Client: The target is a Cupin 2 conserved barrel domain-containing protein from Actinomycetes: MPSASRSTTPVGIDLDIVEGRYAELGDYTVAFETFKTDLDVTPYFHGLPGDVCSCKHLGYVTAGQITFRWPDHEETYVEGDAYVAGPGHSPLIAAGTSTVEFTRTADLQPVMEVIGRNIDAMAEARS

The starting design is a 63-residue minibinder: SSPGFDSLSPPEQRAVLEYHRQSKQLKREVRRYARRQGLSRAEFRAAWRRALFLLRVMFFAGH

Predicted structure:
Amino acid sequence: MPSASRSTTPVGIDLDIVEGRYAELGDYTVAFETFKTDLDVTPYFHGLPGDVCSCKHLGYVTAGQITFRWPDHEETYVEGDAYVAGPGHSPLIAAGTSTVEFTRTADLQPVMEVIGRNIDAMAEARS
Amino acid sequence: SSPGFDSLSPPEQRAVLEYHRQSKQLKREVRRYARRQGLSRAEFRAAWRRALFLLRVMFFAGH
């Protein structure tokens, strides 16, 4: 598939914190995400090397703002910004932010598995 | 140590519980499919991991 539109890409995740729509474009996964709350993504990365995202993201902010934090610096992108967020980051996202983001599917898949396992573990433990 | 459920904000707590409910339902559906198709435990685990990925990411598998 050579292209995708936000409006025609089916919802993959719809939670009280985020709505995500995803399509595969060649070797890439495109993610159309709208964040419903302020969100620090760090807890969901537990178990990844360094507890950070290992992916390179190519993205664009369609509304709001997103801050990517690396060990030695951070960068905030706002509506209208195109960005490259290299590996080793942890995102901090303002409520109302929407983005379109491309990530190599092979790199994304193991990160999403860890996020999902962390969510399931939090729900099961409830401590 | 990793943060626990109680350290999450209320909308995060709701999201965690809803995702967990959806993933449990999906696991039951994949298990039923695996039984109908006679899949081994290893084949079930592979199907389950693939279904979880699709739950979080839409793509056109099977084109």

What does the site look like?

Consultant: The binder's first helix lies against target Leu15 and Ile17 and a helical stretch including Ile119, Met122 and Ala123. Around this nonpolar surface, binder Glu12 hydrogen-bonds to target Tyr44, binder Arg14 pairs with target Asp16, and binder His20 and Ser23 hydrogen-bond to target Asp120. The second helix reaches target Pro10, Tyr22 and Met112. All structures and binding outcomes here are computed, not measured.

Client: What does the first step, Tyr19Glu in the binder, do?

Consultant: It scores far below the starting design, which remains the baseline. Binder Tyr19, in the first helix, rests against target Leu15, Gly116 and Ile119. The variant has no reliable placement, plausibly because a charge replaces an aromatic ring in nonpolar surroundings.

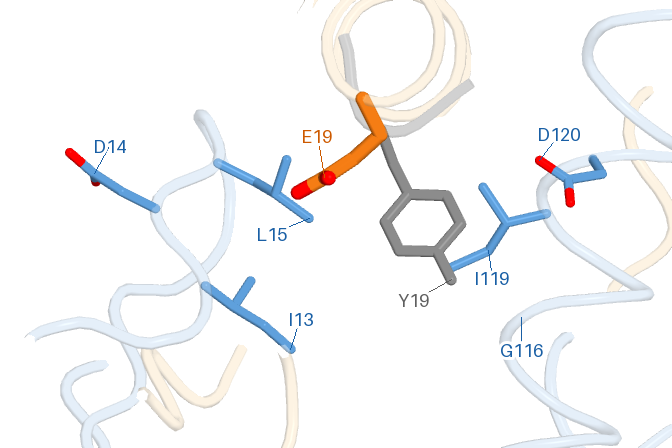
Tyr19Glu is overlaid on the earlier pose, with the old side chain gray, the new one orange and target residues, including Leu15, Gly116 and Ile119, blue. Throughout, dashed lines are the polar contacts of just the one model drawn; the description keeps to bonds found in a majority of the models.

Client: What about Ser2Asn with Leu17Tyr?

Consultant: That pair scores far below the baseline and is dropped. Binder Ser2, in a loop, only grazes target His46, while binder Leu17, in the first helix, leans on target Arg126. The variant's pose is uncertain, and the two effects cannot be separated.

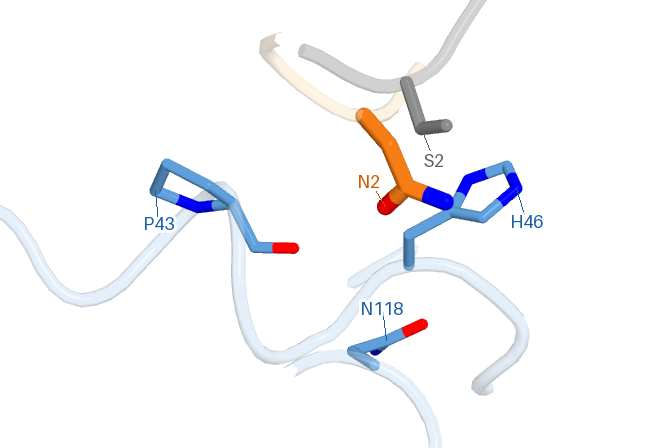
Ser2Asn is overlaid on the earlier pose near target Pro43 and His46.

Client: And Glu18Tyr together with Phe53His?

Consultant: The result scores below the baseline, so neither stays. Binder Glu18 in the first helix touches target Leu15, and binder Phe53 in the second touches target Gln109. No dependable pose emerges, and either the bulkier tyrosine or the more polar histidine could be responsible.

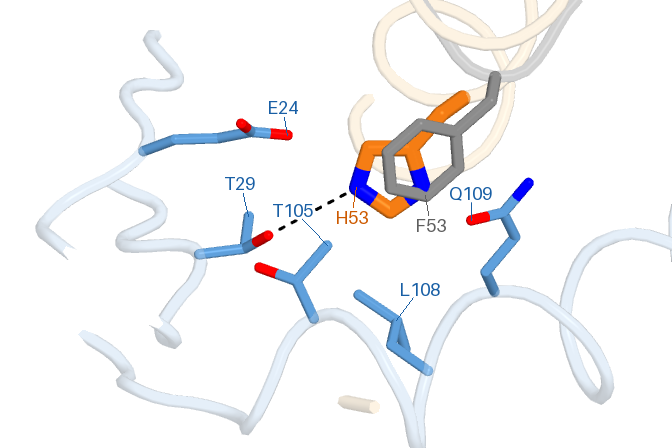
Phe53His is shown with target Thr105, Leu108 and Gln109.

Client: How does Asp6His with Leu17Tyr fare?

Consultant: It scores far below the baseline and is discarded. Binder Asp6, in a loop, has no lasting target contact, and the variant cannot be placed reliably. Leu17Tyr features in both pairs with large drops, which casts suspicion on a bulky ring beside target Arg126 without isolating it.

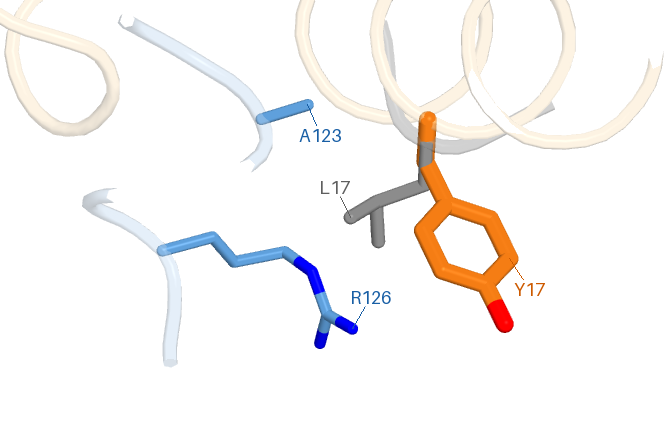
Leu17Tyr appears beside target Ala123 and Arg126.

Client: What happens with Met58Glu?

Consultant: This substitution scores below the baseline, which stands. Binder Met58, in the second helix, lies against target Pro10. With glutamate the pose is uncertain; a negative charge may be a poor partner for that nonpolar ring.

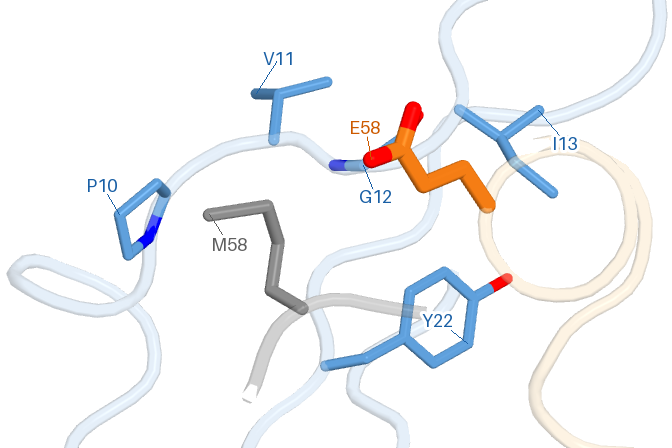
Met58Glu is overlaid on the earlier pose near target Pro10, Gly12 and Tyr22.

Client: And Ala15Phe with Met58Arg?

Consultant: Together they score above the baseline, and both carry forward. In the first helix, binder Phe15 keeps alanine's contacts with target Leu15 and Ile17 and adds Ile13, a hydrophobic cluster suited to a ring. Binder Arg58 trades target Pro10 for Gly12 and Tyr22, with a backbone hydrogen bond to the latter.

The pose also shifts: binder Phe59 meets target Ile13, and binder Phe60 meets target Met112 and Ile115. Binder Glu12 leaves target Ile17, and binder Arg49 loses its salt bridge to target Glu113. Broader hydrophobic packing may explain the gain, but neither substitution earns sole credit.

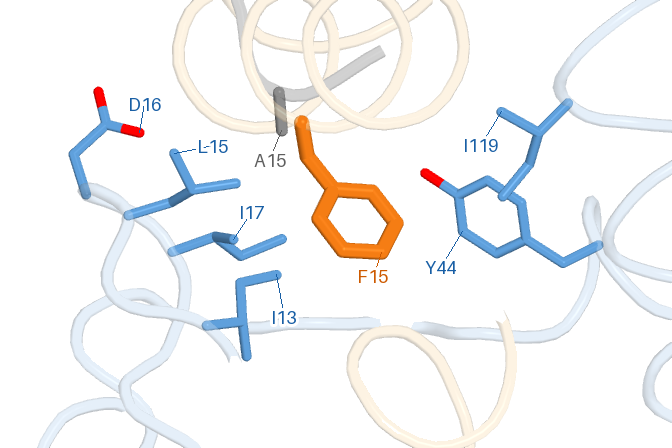
Ala15Phe is shown among target Ile13, Leu15 and Ile17.

Client: What does Arg58Val do from there?

Consultant: It scores far below the new baseline, so arginine stays. Binder Arg58 reaches target Gly12 and Tyr22, whereas valine yields no trustworthy pose. A short, branched side chain may lack the reach, and it generally suits helices less well.

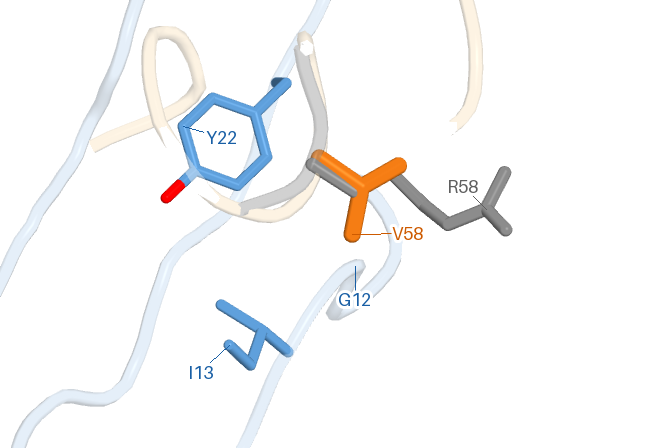
Arg58Val is overlaid on the earlier pose beside target Gly12, Ile13 and Tyr22.

Client: How about Ala61Gly?

Consultant: This step scores above the baseline and replaces it. Binder Ala61, in the loop after the second helix, rests on target Tyr22; glycine only brushes target Tyr22, Thr29, Ala31, Leu108 and Met112. Binder Arg58 also loses its hydrogen bond and packing with target Tyr22. These contacts do not explain the gain, though glycine may let the loop settle more easily.

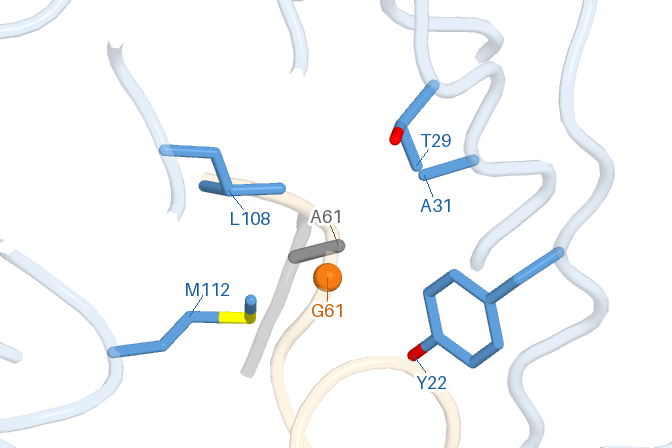
Ala61Gly is shown with target Tyr22, Thr29, Ala31, Leu108 and Met112.

Client: What comes of Phe15Pro?

Consultant: Proline scores far below the baseline and is rejected. Binder Phe15 now nestles among target Ile13, Leu15, Ile17 and Ile119, and the variant has no reliable pose. Proline removes the ring and a backbone hydrogen-bond donor, so both packing and helix probably suffer.

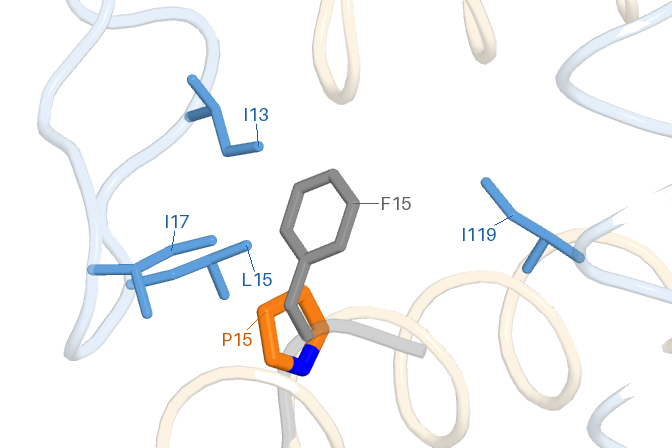
Phe15Pro appears among target Ile13, Leu15, Ile17 and Ile119.

Client: And Arg56Tyr?

Consultant: That scores far below the baseline, so binder Arg56 remains in the second helix. Tyrosine keeps the contact with target Met112 and adds Glu113, but binder Glu18, Phe53 and Val57 lose target Leu15, Thr105 and Tyr22, respectively. Accommodating a rigid ring may disturb packing elsewhere.

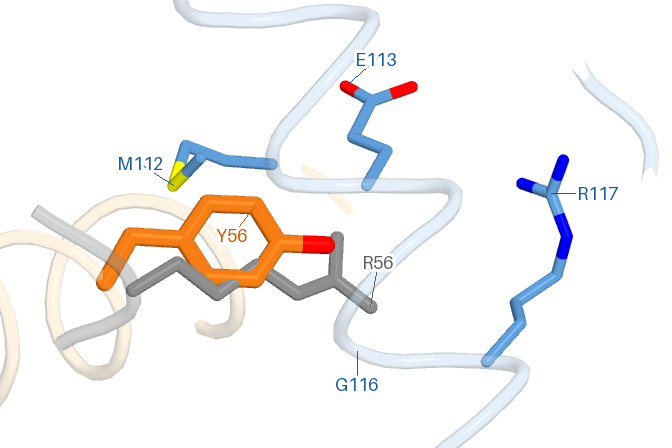
Arg56Tyr is shown beside target Met112 and Glu113.

Client: What about Glu12Asp?

Consultant: The variant scores far below the baseline and is set aside. Binder Glu12, in the first helix, touches target Ile17 and Leu39 and hydrogen-bonds to Tyr44. Aspartate gives no dependable pose. It keeps the charge but is one carbon shorter, suggesting that reach matters.

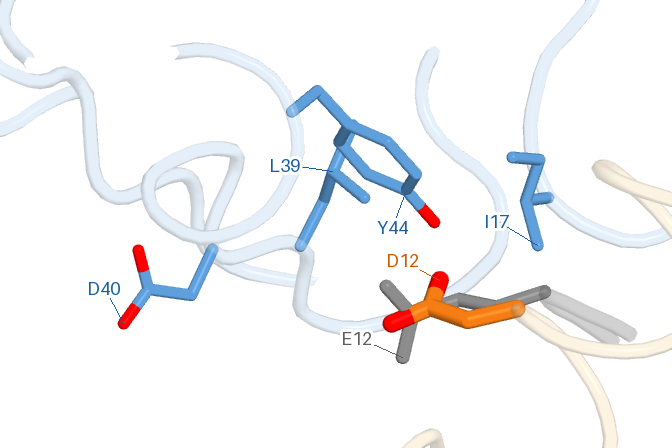
Glu12Asp appears with target Ile17, Leu39 and Tyr44.

Client: How does Ser23Lys do?

Consultant: It scores far below the baseline, and serine stays in the first helix. Lysine replaces the hydrogen bond to target Asp120 with packing and a salt bridge. However, binder His20 loses its hydrogen bond and packing with that aspartate, and binder Phe15 loses target Ile119. The new charge pair seems to displace more useful contacts.

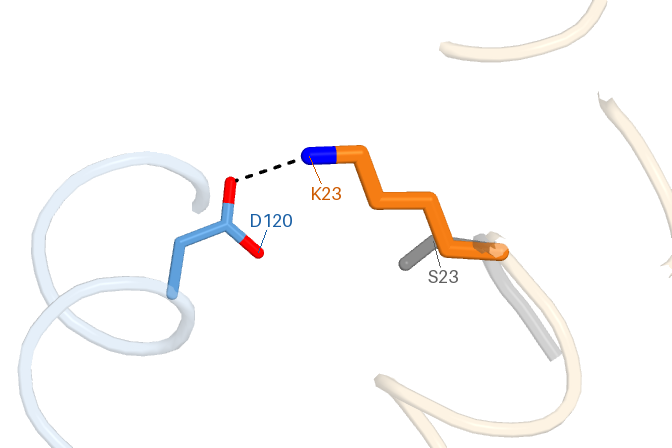
Ser23Lys is shown with target Asp120.

Client: And Phe5Leu?

Consultant: Leucine scores far below the baseline and is not kept. Binder Phe5, in the opening loop, spans target Met122 and Arg126, while leucine reaches only Arg126. Binder Phe15, Ser23 and Val57 lose contacts too, although binder Phe53 and Arg58 gain some. The broad ring may help seat this end of the binder.

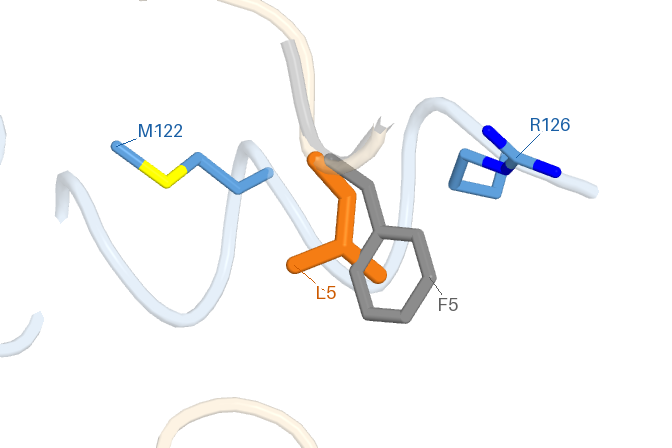
Phe5Leu appears beside target Met122 and Arg126.

Client: What does Arg58Lys change?

Consultant: It scores about level with the baseline, which keeps arginine. Both side chains touch target Gly12, so a long, positively charged residue of either kind appears to serve.

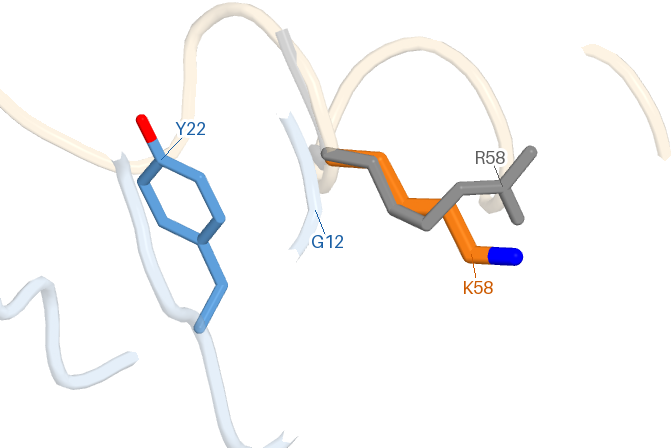
Arg58Lys is shown near target Gly12 and Tyr22.

Client: What happens with Glu12Ser?

Consultant: This step scores far below the baseline, so glutamate stays. Serine touches target Tyr44 but lacks the hydrogen bond and the contacts with target Ile17 and Leu39. Binder Phe15 trades target Ile119 for Tyr44, and binder Arg58 regains target Tyr22, apparently without making up the loss.

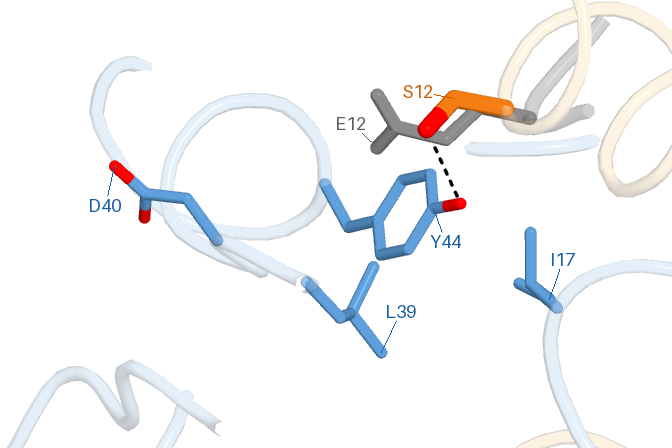
Glu12Ser is shown with target Ile17, Leu39 and Tyr44.

Client: And His63Phe?

Consultant: It scores above the baseline and takes its place. Binder His63, ending the terminal loop, touches target Val41, hydrogen-bonds to Glu33 and makes backbone hydrogen bonds to His57 and Glu101. Phenylalanine instead lies against target Leu39, Val41 and Tyr44. Binder Gly62 gains a backbone hydrogen bond to target Glu33, while binder Val57 loses target Met112. The ring probably suits this nonpolar patch, with the neighboring backbone supplying a polar partner.

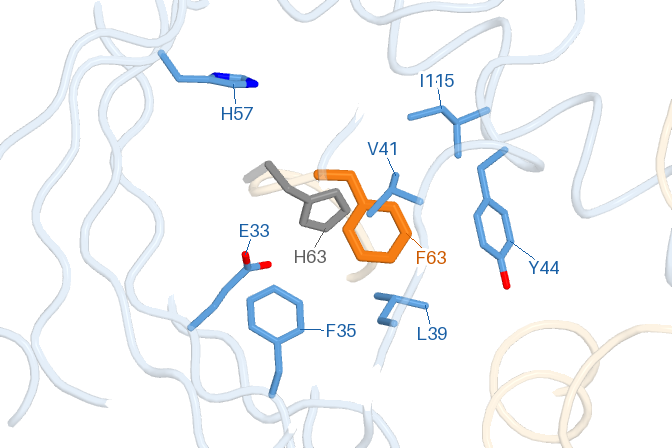
His63Phe appears among target Glu33, Leu39, Val41 and Tyr44.

Client: How about Leu17Asp?

Consultant: The two designs score about level, and the baseline keeps leucine. Packing against target Arg126 gives way to a salt bridge with it. Arginine offers both a hydrocarbon stem and a charged tip, which may make the exchange an even one.

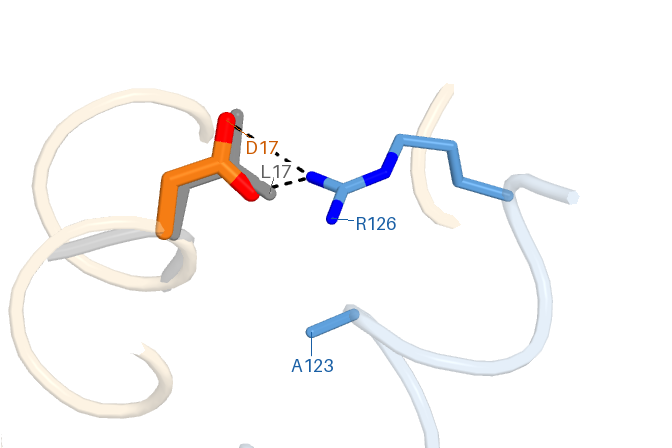
Leu17Asp is shown beside target Ala123 and Arg126.

Client: What does Glu12Ala do?

Consultant: Alanine scores below the baseline and is not adopted. It only skims target Ile17 and Tyr44, giving up the Leu39 contact and Tyr44 hydrogen bond. Elsewhere, binder Pro3 and Gly62 lose contacts, while binder Tyr19, Val57 and Phe63 gain some. All three shorter replacements point to glutamate's reach, though the contacts do not clearly explain alanine's milder drop, which is against a different baseline.

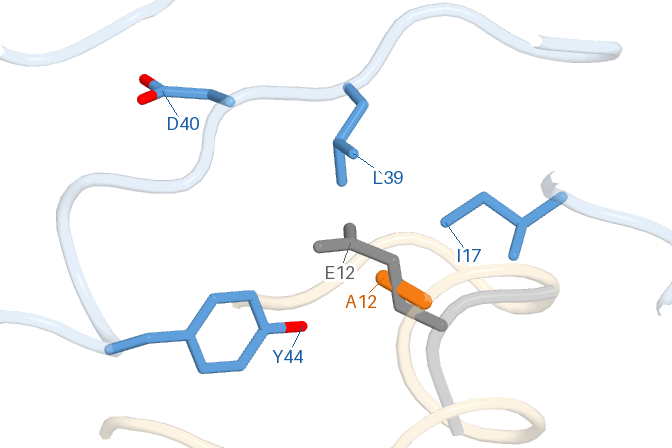
Glu12Ala appears with target Ile17, Leu39 and Tyr44.

Client: Which design is best overall?

Consultant: The one carrying Ala15Phe, Met58Arg, Ala61Gly and His63Phe, which scores far above the start and has a confidently predicted interface: SSPGFDSLSPPEQRFVLEYHRQSKQLKREVRRYARRQGLSRAEFRAAWRRALFLLRVRFFGGF

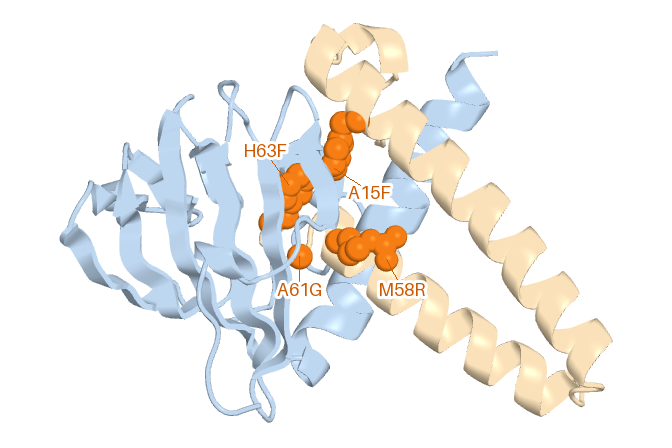
The final complex shows the target in pale blue and the binder in pale orange, with side chains that differ from the start as orange spheres.

Client: So what does this target want from a binder?

Consultant: The predictions favor aromatic rings on its nonpolar patches: binder Phe5 on target Met122, binder Tyr19 on target Gly116 and Ile119, and binder Phe63 on target Leu39, Val41 and Tyr44. Binder Phe15 on target Ile13, Leu15 and Ile17 fits that pattern, although its gain comes jointly with Met58Arg.

They also favor polar side chains of the appropriate length, with binder Glu12 reaching target Tyr44, and binder His20 and Ser23 sharing target Asp120. Binder position 58 takes arginine or lysine, 61 prefers glycine to alanine, and 17 accepts leucine or aspartate.

On the binder, they disfavor shorter side chains at 12, glutamate at 19 or 58, valine at 58, proline at 15 and leucine at 5, with tyrosine at 17 also suspect. Lysine at 23 and tyrosine at 56 are disfavored too, each adding a local contact while others are lost across the interface.